# Fitting an antibody to ferric uptake regulation protein

A surface that mixes exposed rings, acids, bases and bare backbone poses a chemical problem: a binder must cover its greasy patches while replacing the water it strips from polar groups. Here such a surface belonged to ferric uptake regulation protein from Alphaproteobacteria, and the binder was an antibody Fv. All structures were computed, and every verdict on binding came from a predicted score for the interface, not from measurement.

Target sequence: MARTIQTAGTGLPAGVETLLDQAAAVCLARAVRLTEIRRLVLGLVLAADRPLGAYDLLEQIRATRGRPVAPPTVYRALDFLMEQGLIHKIERLSAFAGCRHMLESGHACHGHVHAAQFLICGKCGRVTELDDPHILKALLEVTRARGFSVRQTTIEAEGLCAACA

Starting antibody: VH: EVQLQQSGAELVRPGASVKLSCTTSGFILAYAFIHWVKQRPEQGLEWIGRLYGLKNSIKYDPKFQGKATITVDTSSNTAYLHLSSLTSEDTAVYYCDGFRQSYGLRYWGPGTSVTVSS VL: DIVMTQSPSSLTVTTGEKVTMTCKSSQSMYYDDGSVSWLTWYQQKPGQSPKLLIYWASTRHSGVPDRFTGSGSGTDFTLSISGVQAEDLAVYYCQNLYKLPLTFGAGTKLELK

Predicted structure:
């Protein structure tokens, strides 16, 4: 095999680069492009130990590239990534978290978006993502009984984590 | 609904210190940016500094280093501005404003009047 | 530090007139794509806190009347008010949100005749 490109990525962990390659494959299957800026935004969100807001992303992009991007460029990238189901917006925080479960499964291209379930500590802002099928099942049972067809759902629960209780 | 509430007016002597508070509601302060702005009587606005609460990241205008100290208590959703070694030039209204990360939205507090008189 | 220079320092006009004021930065506020500068305009009425008017140089904040128009990029920015009304009596400030420290201009005071 010809010489392959060694570790790529702008300082992102190798595990994140694998997820980004999978995201690029999902985008290709949908006939859309994971452009350089879209890939960088997704990578920063996936690499973060917490949800990131748009201003956090602007600062981190500047640090990674050595120069800034315009705010609308970041917002357009975030809108694209949400539309593709690759990130979720946490409305209570005005911040974004990656959809690691779908990317790690390798089947994200089936076109279904998993229901995002978040526990948010109202004091410290710690976020725990759940993937509990019982919660989703209960929601779908109740909504179907009322004739409501759920297209997409996000569940945010604000409370106190064990450390802040 | 997002609101910022600021502490009441202060009348203080030269050389003293004062601690101003800015209590937020309607969002989690840990994910917000809080800026402090000074406005002397009949004068314009001066940016003092900003706090990002989650990481306790604080940046100051160099002109205010040594004069102003910004702190936060995320458990009470309150940011503080401590002013030291007060002089007549510190007589001003001090605003806090909250910057949410969505589309540049800003929410201003009502301001706290500080009067330094001998 | 980016110095924000506003002119004129004050304006006296009658209702219905068009008003134009400027804000100039001492350094270029361009991004790589060259399209938008993070420049914000505020309105401060007597005895009140500042209120967000325009962000990203030209985007009106929700609820701001159409008569307010922001424009410009890089170093030269303009706020225009078409058909000034009595309620527009205020001081108008620009602020650099591009680079720390986040400096304000000195303001333009709008007075009605």
């Amino acid at each position: 095999m010809a010489r392959t490109i060694q570790t790529a990525g702008t300082g992102l962990p190798a595990g994140v680069e694998t997820l980004l390659d999978q995201a690029a494959a999902v985008c290709l299957a949908r006939a859309v492009r994971l452009t350089e800026i879209r890939r960088l935004v997704l990578g920063l969100v996936l690499a973060a130990d917490r949800p990131l807001g748009a201003y956090d992303l602007l600062e981190q992009i500047r640090a990674t590239r050595g120069r800034p991007v315009a705010p609308p460029t970041v917002y357009r990238a975030l809108d694209f990534l949400m539309e593709q189901g690759l990130i979720h917006k946490i409305e209570r925080l005005s911040a974004f978290a990656g959809c690691r479960h779908m990317l790690e499964s390798g089947h994200a291209c089936h076109g279904h978006v998993h229901a995002a379930q978040f526990l948010i500590c109202g004091k410290c802002g710690r976020v725990t993502e759940l993937d509990d099928p019982h919660i989703l099942k209960a929601l779908l049972e109740v909504t179907r009984a009322r004739g409501f067809s759920v297209r997409q759902t996000t569940i945010e629960a604000e409370g106190l984590c064990a450390a802040c209780a | 609904e997002v609101q910022l509430q600021q502490s009441g007016a202060e009348l203080v002597r030269p050389g003293a210190s004062v601690k101003l508070s800015c209590t937020t509601s309607g969002f989690i302060l840990a994910y917000a940016f809080i800026h402090w702005v000074k406005q002397r009587p009949e004068q314009g606005l001066e940016w003092i500094g900003r706090l990002y609460g989650l990481k306790n990241s604080i940046k100051y205008d160099p002109k205010f280093q040594g004069k102003a100290t910004i702190t936060v208590d995320t458990s009470s959703n309150t940011a503080y501005l401590h002013l030291s070694s007060l002089t007549s030039e510190d007589t001003a209204v001090y605003y806090c404003d909250g910057f949410r990360q969505s589309y540049g939205l800003r929410y201003w507090g009502p301001g706290t009047s500080v009067t330094v008189s001998s | 530090d980016i110095v924000m220079t506003q002119s004129p320092s004050s304006l006296t006009v009658t209702t219905g007139e068009k008003v134009t004021m400027t804000c100039k930065s001492s350094q270029s506020m361009y991004y790589d794509d060259g399209s938008v500068s993070w420049l914000t305009w505020y309105q401060q009425k007597p005895g009140q806190s500042p209120k967000l008017l325009i962000y990203w140089a030209s985007t009106r904040h929700s609820g701001v009347p159409d008569r307010f128009t922001g424009s410009g990029s890089g170093t030269d920015f303009t706020l225009s008010i078409s058909g000034v009304q009595a309620e527009d009596l205020a001081v108008y400030y620009c602020q650099n949100l591009y680079k720390l420290p986040l400096t304000f201009g000195a303001g333009t005071k709008l007075e009605l005749k």

Residues are numbered sequentially along each chain.

## 1. Heavy-chain Q101→K

The swap Q101→K in heavy-chain CDR-H3 was expected to reduce affinity greatly. The glutamine had rested against target G53 and Y55 and hydrogen-bonded to D56, Y75 and the backbone of A54, Y55 and D56. The mutant could not be placed reliably. Lysine's side chain cannot accept hydrogen bonds, so it probably could not replace the amide.

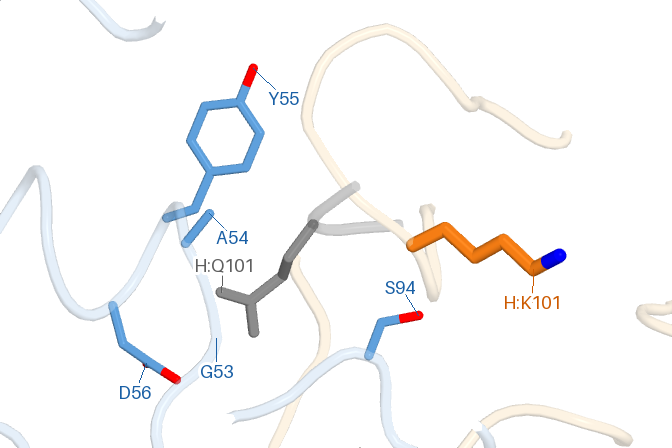
Heavy-chain Q101→K near target G53, A54, Y55 and D56, with the old side chain gray, the new one orange and the target blue. The close-ups each come from a single predicted structure, whose polar contacts are dashed; some don't hold up in repeat predictions, and the text doesn't count them.

## 2. Light-chain S35→M

Light-chain S35→M, in CDR-L1, was computed to be unfavorable. The serine had only grazed target A70, and the mutant gave no trustworthy pose. Methionine may have been too bulky, but the contacts did not establish a cause.

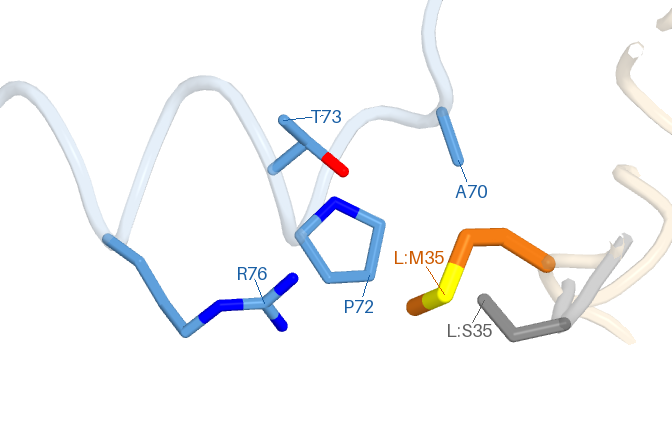
Light-chain S35→M near target A70, P72, T73 and R76.

## 3. Heavy-chain Q101→S

With heavy-chain Q101→S, the design was inferior by the score, and its placement was uncertain. Serine can accept hydrogen bonds but was probably too short to reach the backbone of target A54 to D56. Together with the lysine result, this suggested that both reach and bonding pattern mattered.

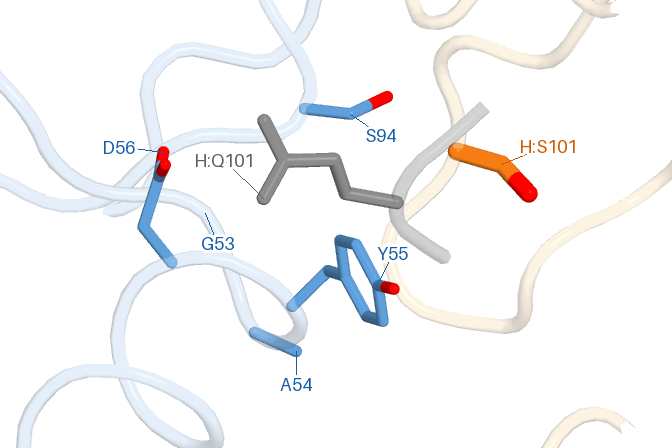
Heavy-chain Q101→S, laid onto the earlier design's pose, near target G53, A54, Y55 and D56.

## 4. Heavy-chain G104→E

Heavy-chain G104→E, in CDR-H3, was expected to enhance affinity and became the best design so far. The glycine had brushed target Y75, while the glutamate made no lasting contact. Around it, heavy-chain Y103 gave up its packing and hydrogen bond with Y75 to lie against target Y55, and light-chain W56 gained a hydrogen bond to Y55. The benefit was probably indirect, since replacing a flexible glycine can reshape a loop.

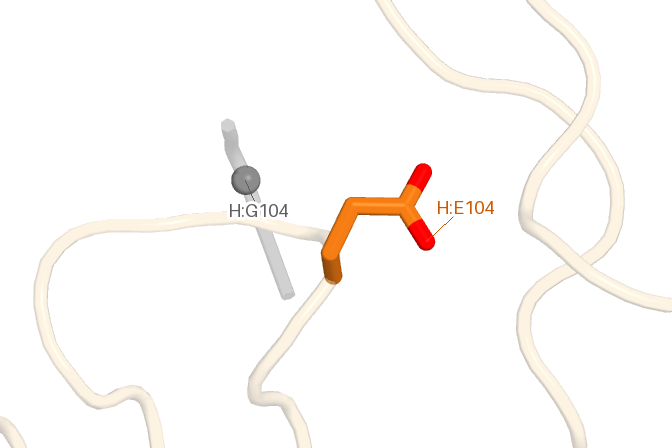
Heavy-chain G104→E, with the old binder laid onto the new pose and no target residue close enough to draw.

## 5. Heavy-chain L105→D

Next door, heavy-chain L105→D was expected to hurt. The leucine had only skimmed target S94, and no dependable pose emerged with aspartate. A second acid beside heavy-chain E104 may have unsettled the loop, though the contacts left this open.

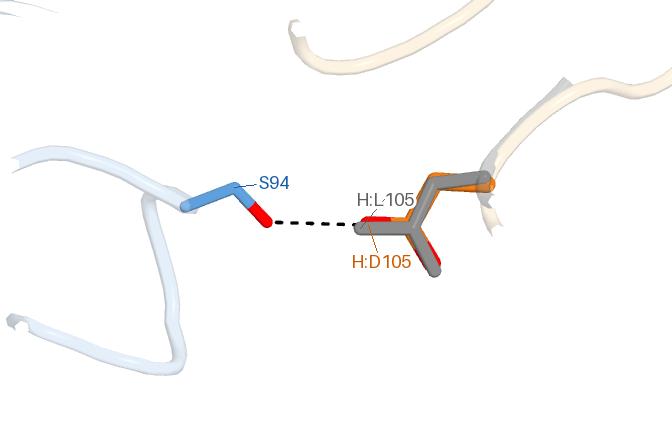
Heavy-chain L105→D near target S94.

## 6. Heavy-chain A30→F and light-chain K99→S

Pairing heavy-chain A30→F with light-chain K99→S was computed to be unfavorable. In CDR-H1, the alanine had scarcely reached target C124, whereas phenylalanine lay against target R50. Meanwhile, heavy-chain I28 lost its packing on target L93. Light-chain position 99, in CDR-L3, had no steady contact either way. The new ring may have cost more than it added, but neither swap was tested alone.

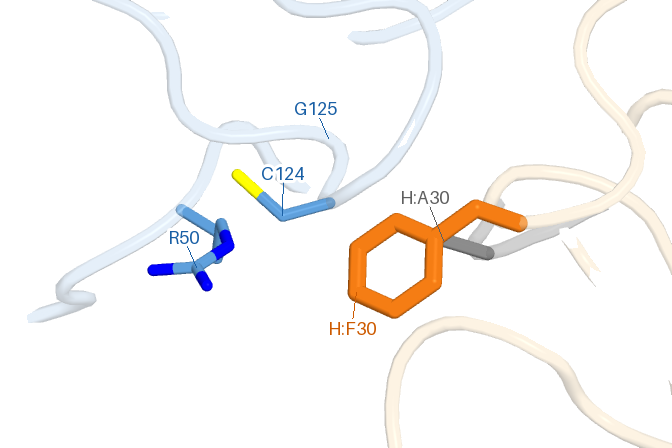
Heavy-chain A30→F near target R50, C124 and G125.

## 7. Heavy-chain I28→W

A large loss of affinity was predicted for heavy-chain I28→W. This CDR-H1 isoleucine had nestled against target L93 and G122, and the mutant could not be positioned with confidence. A spot suited to a compact, branched side chain probably lacked room for an indole.

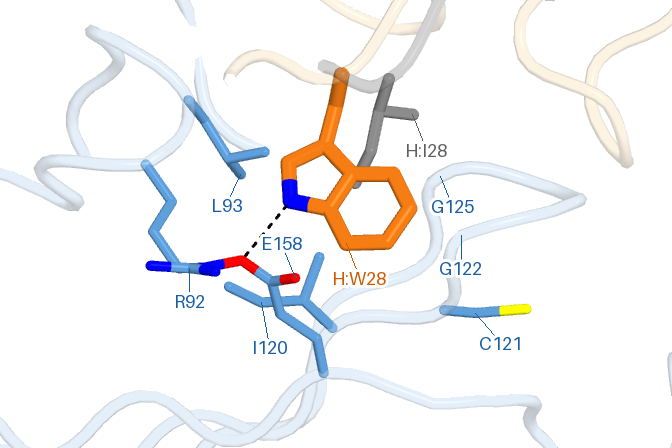
Heavy-chain I28→W near target R92, L93, I120 and G122.

## 8. Heavy-chain A30→Y and Y31→F

Together, heavy-chain A30→Y and Y31→F were far inferior by the score. While A30 had hardly met the target, Y31 had covered target P51, L93, A95 and G125 and hydrogen-bonded to the G125 backbone. No reliable pose remained. The missing hydroxyl, the added bulk at position 30, or both could have been responsible.

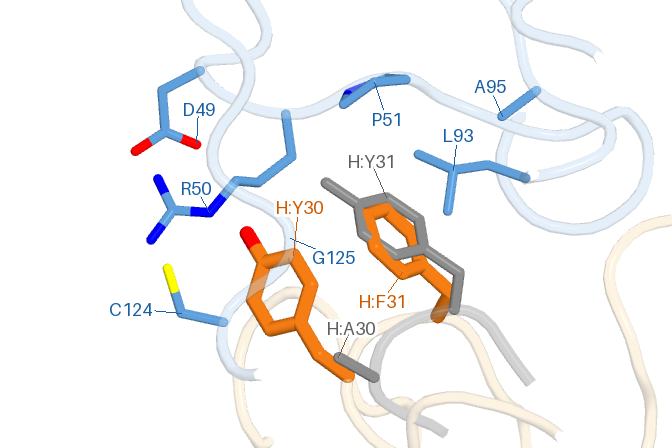
Heavy-chain A30→Y and Y31→F near target R50, P51, L93, C124 and G125.

## 9. Heavy-chain Y31→G

On its own, heavy-chain Y31→G was expected to hurt badly, and the complex could not be modelled confidently. Glycine removed the whole side chain that had spanned target P51, L93, A95 and G125. It probably left that patch uncovered and loosened CDR-H1 too.

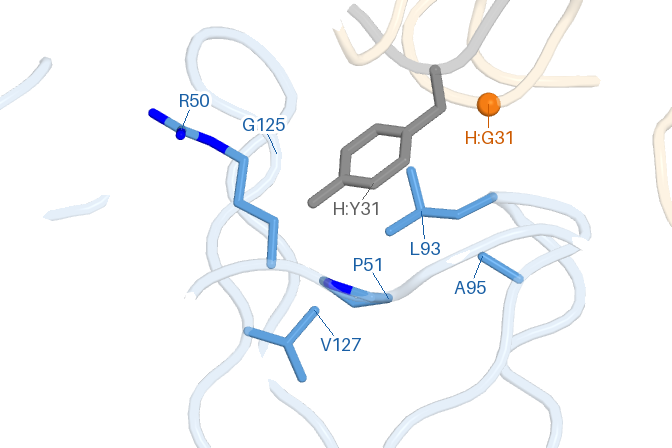
Heavy-chain Y31→G near target P51, L93, A95 and G125.

## 10. Heavy-chain Y31→M and F99→L

The double swap of heavy-chain Y31→M and F99→L was computed to be strongly unfavorable, with no credible pose. It removed the tyrosine from the target's L93 patch and the CDR-H3 phenylalanine from target Y55. Greasy replacements apparently could not stand in for both rings, but the loss could not be divided between them.

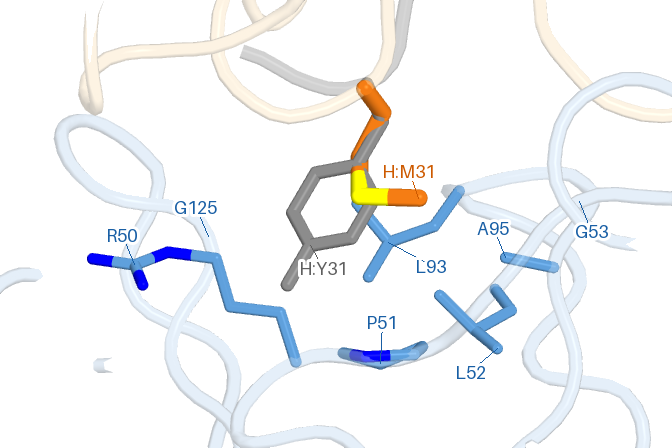
Heavy-chain Y31→M near target P51, L93, A95 and G125.

## 11. Heavy-chain L29→I and K55→R

Heavy-chain L29→I with K55→R was expected to help, and both entered the best design so far. Position 29, in CDR-H1, held no steady target contact before or after. In CDR-H2 the lysine had held none either, but arginine packed against target D56 and formed a salt bridge with it. Heavy-chain Q101 lost one hydrogen bond to D56, while heavy-chain F33 gained packing on target E59, and light-chain Y31 on target P71. Arginine's broad guanidinium group suits a carboxylate, although the paired swaps shared the credit.

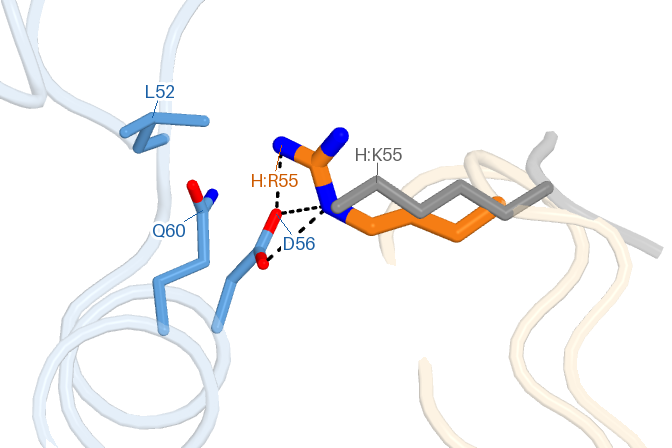
Heavy-chain K55→R near target L52, D56 and Q60.

## 12. Heavy-chain R55→M

Heavy-chain R55→M was expected to reduce affinity sharply. Methionine lost the salt bridge and packing with target D56 and merely brushed Q60. Heavy-chain Q101 recovered its bond to D56, but heavy-chain F33 slipped off target E59. A long, neutral side chain seemed a poor match beside this acid, supporting a role for the arginine's charged tip.

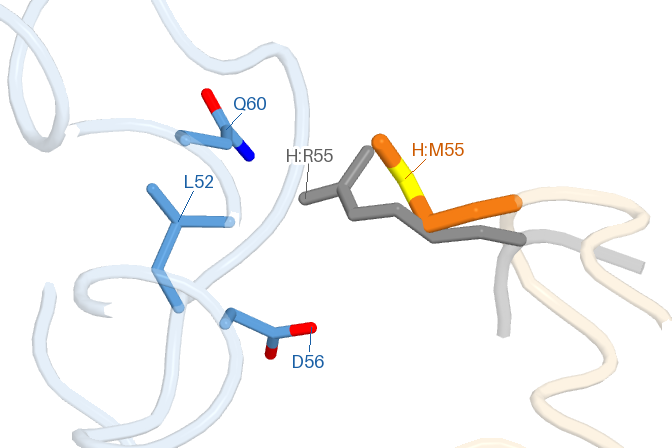
Heavy-chain R55→M near target L52, D56 and Q60.

## 13. Heavy-chain Y31→H

By the score, heavy-chain Y31→H was far inferior. Histidine kept the packing on target L93 and G125, and even the hydrogen bond to the G125 backbone, but no longer covered P51 or A95. Heavy-chain F33 also lost contact with target E59. The hydrogen bond alone was apparently insufficient, and the patch seemed to need tyrosine's larger ring as well.

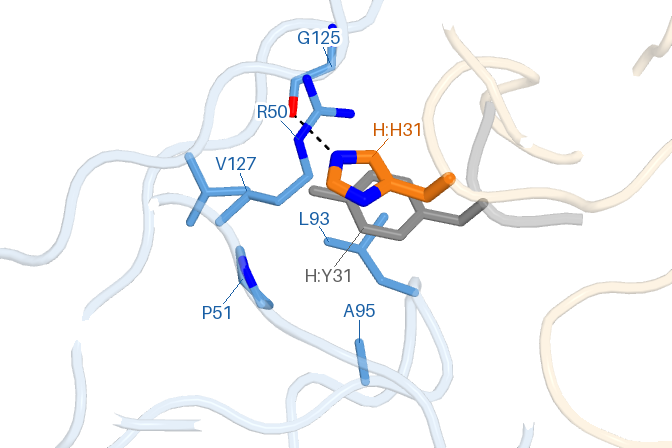
Heavy-chain Y31→H near target P51, L93, A95 and G125.

## 14. Light-chain W38→D

In CDR-L1, light-chain W38→D was computed to be favorable and became the best design so far. Tryptophan had leaned on target Y55, L58 and P71. Aspartate kept the P71 contact and hydrogen-bonded to Y55. Heavy-chain R55 stopped packing on target D56, though their salt bridge survived, and heavy-chain Y103 came off target Y55. A good acceptor for that tyrosine's hydroxyl apparently outweighed the lost packing.

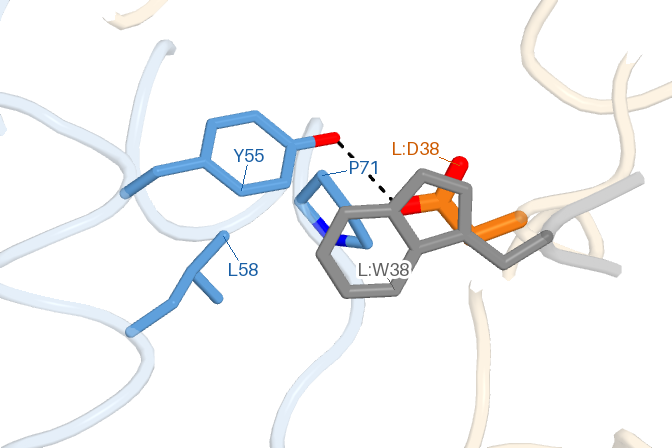
Light-chain W38→D near target Y55, L58 and P71.

## 15. Heavy-chain F99→D

Heavy-chain F99→D was expected to reduce affinity, so it was not kept. Like phenylalanine, aspartate packed on target Y55, and it added a hydrogen bond there. Heavy-chain Q101 and Y103 also settled against Y55, and heavy-chain R55 shifted its packing from target Q60 to D56. However, light-chain D38 and W56 both lost their hydrogen bonds to Y55. The new acid probably competed for an already satisfied hydroxyl while removing a useful ring.

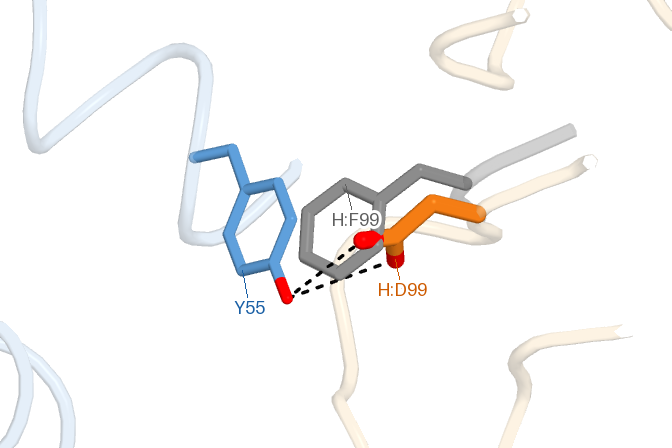
Heavy-chain F99→D near target Y55.

## What this target wants

The best design overall carried heavy-chain L29→I, K55→R and G104→E with light-chain W38→D. It was far superior to the start by the score, and its interface was predicted with confidence.

Final antibody: VH: EVQLQQSGAELVRPGASVKLSCTTSGFIIAYAFIHWVKQRPEQGLEWIGRLYGLRNSIKYDPKFQGKATITVDTSSNTAYLHLSSLTSEDTAVYYCDGFRQSYELRYWGPGTSVTVSS VL: DIVMTQSPSSLTVTTGEKVTMTCKSSQSMYYDDGSVSDLTWYQQKPGQSPKLLIYWASTRHSGVPDRFTGSGSGTDFTLSISGVQAEDLAVYYCQNLYKLPLTFGAGTKLELK

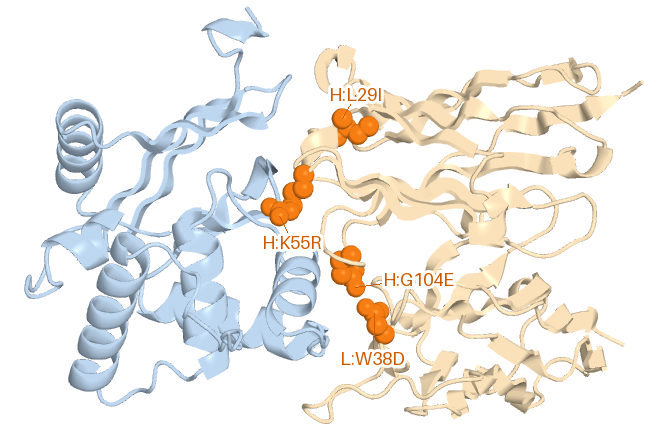
The final complex, with the target pale blue, the antibody pale orange and side chains that differ from the start as orange spheres.

On the heavy chain, the predictions favored glutamine at 101 for the backbone of target A54 to D56, tyrosine at 31 across target P51, L93, A95 and G125, and compact isoleucine at 28 beside target L93. They favored arginine at 55 facing target D56, while heavy-chain R50 paired with target E59. Glutamate at heavy-chain 104 was preferred to glycine, probably for loop shape.

Target Y55 was best served in the models by a ring at heavy-chain 99 and hydrogen bonds from light-chain D38 and W56. Light-chain Y31, D32 and D33 covered the target stretch from R67 to T73, though these positions went untested.

The predictions argued against shrinking heavy-chain Y31, replacing Q101, neutralizing R55, or putting acids at heavy-chain 99 or 105. They also discouraged bulk at heavy-chain 28, light-chain 35 and, less certainly, heavy-chain 30. A new contact was worth having only when the surrounding interface could afford it.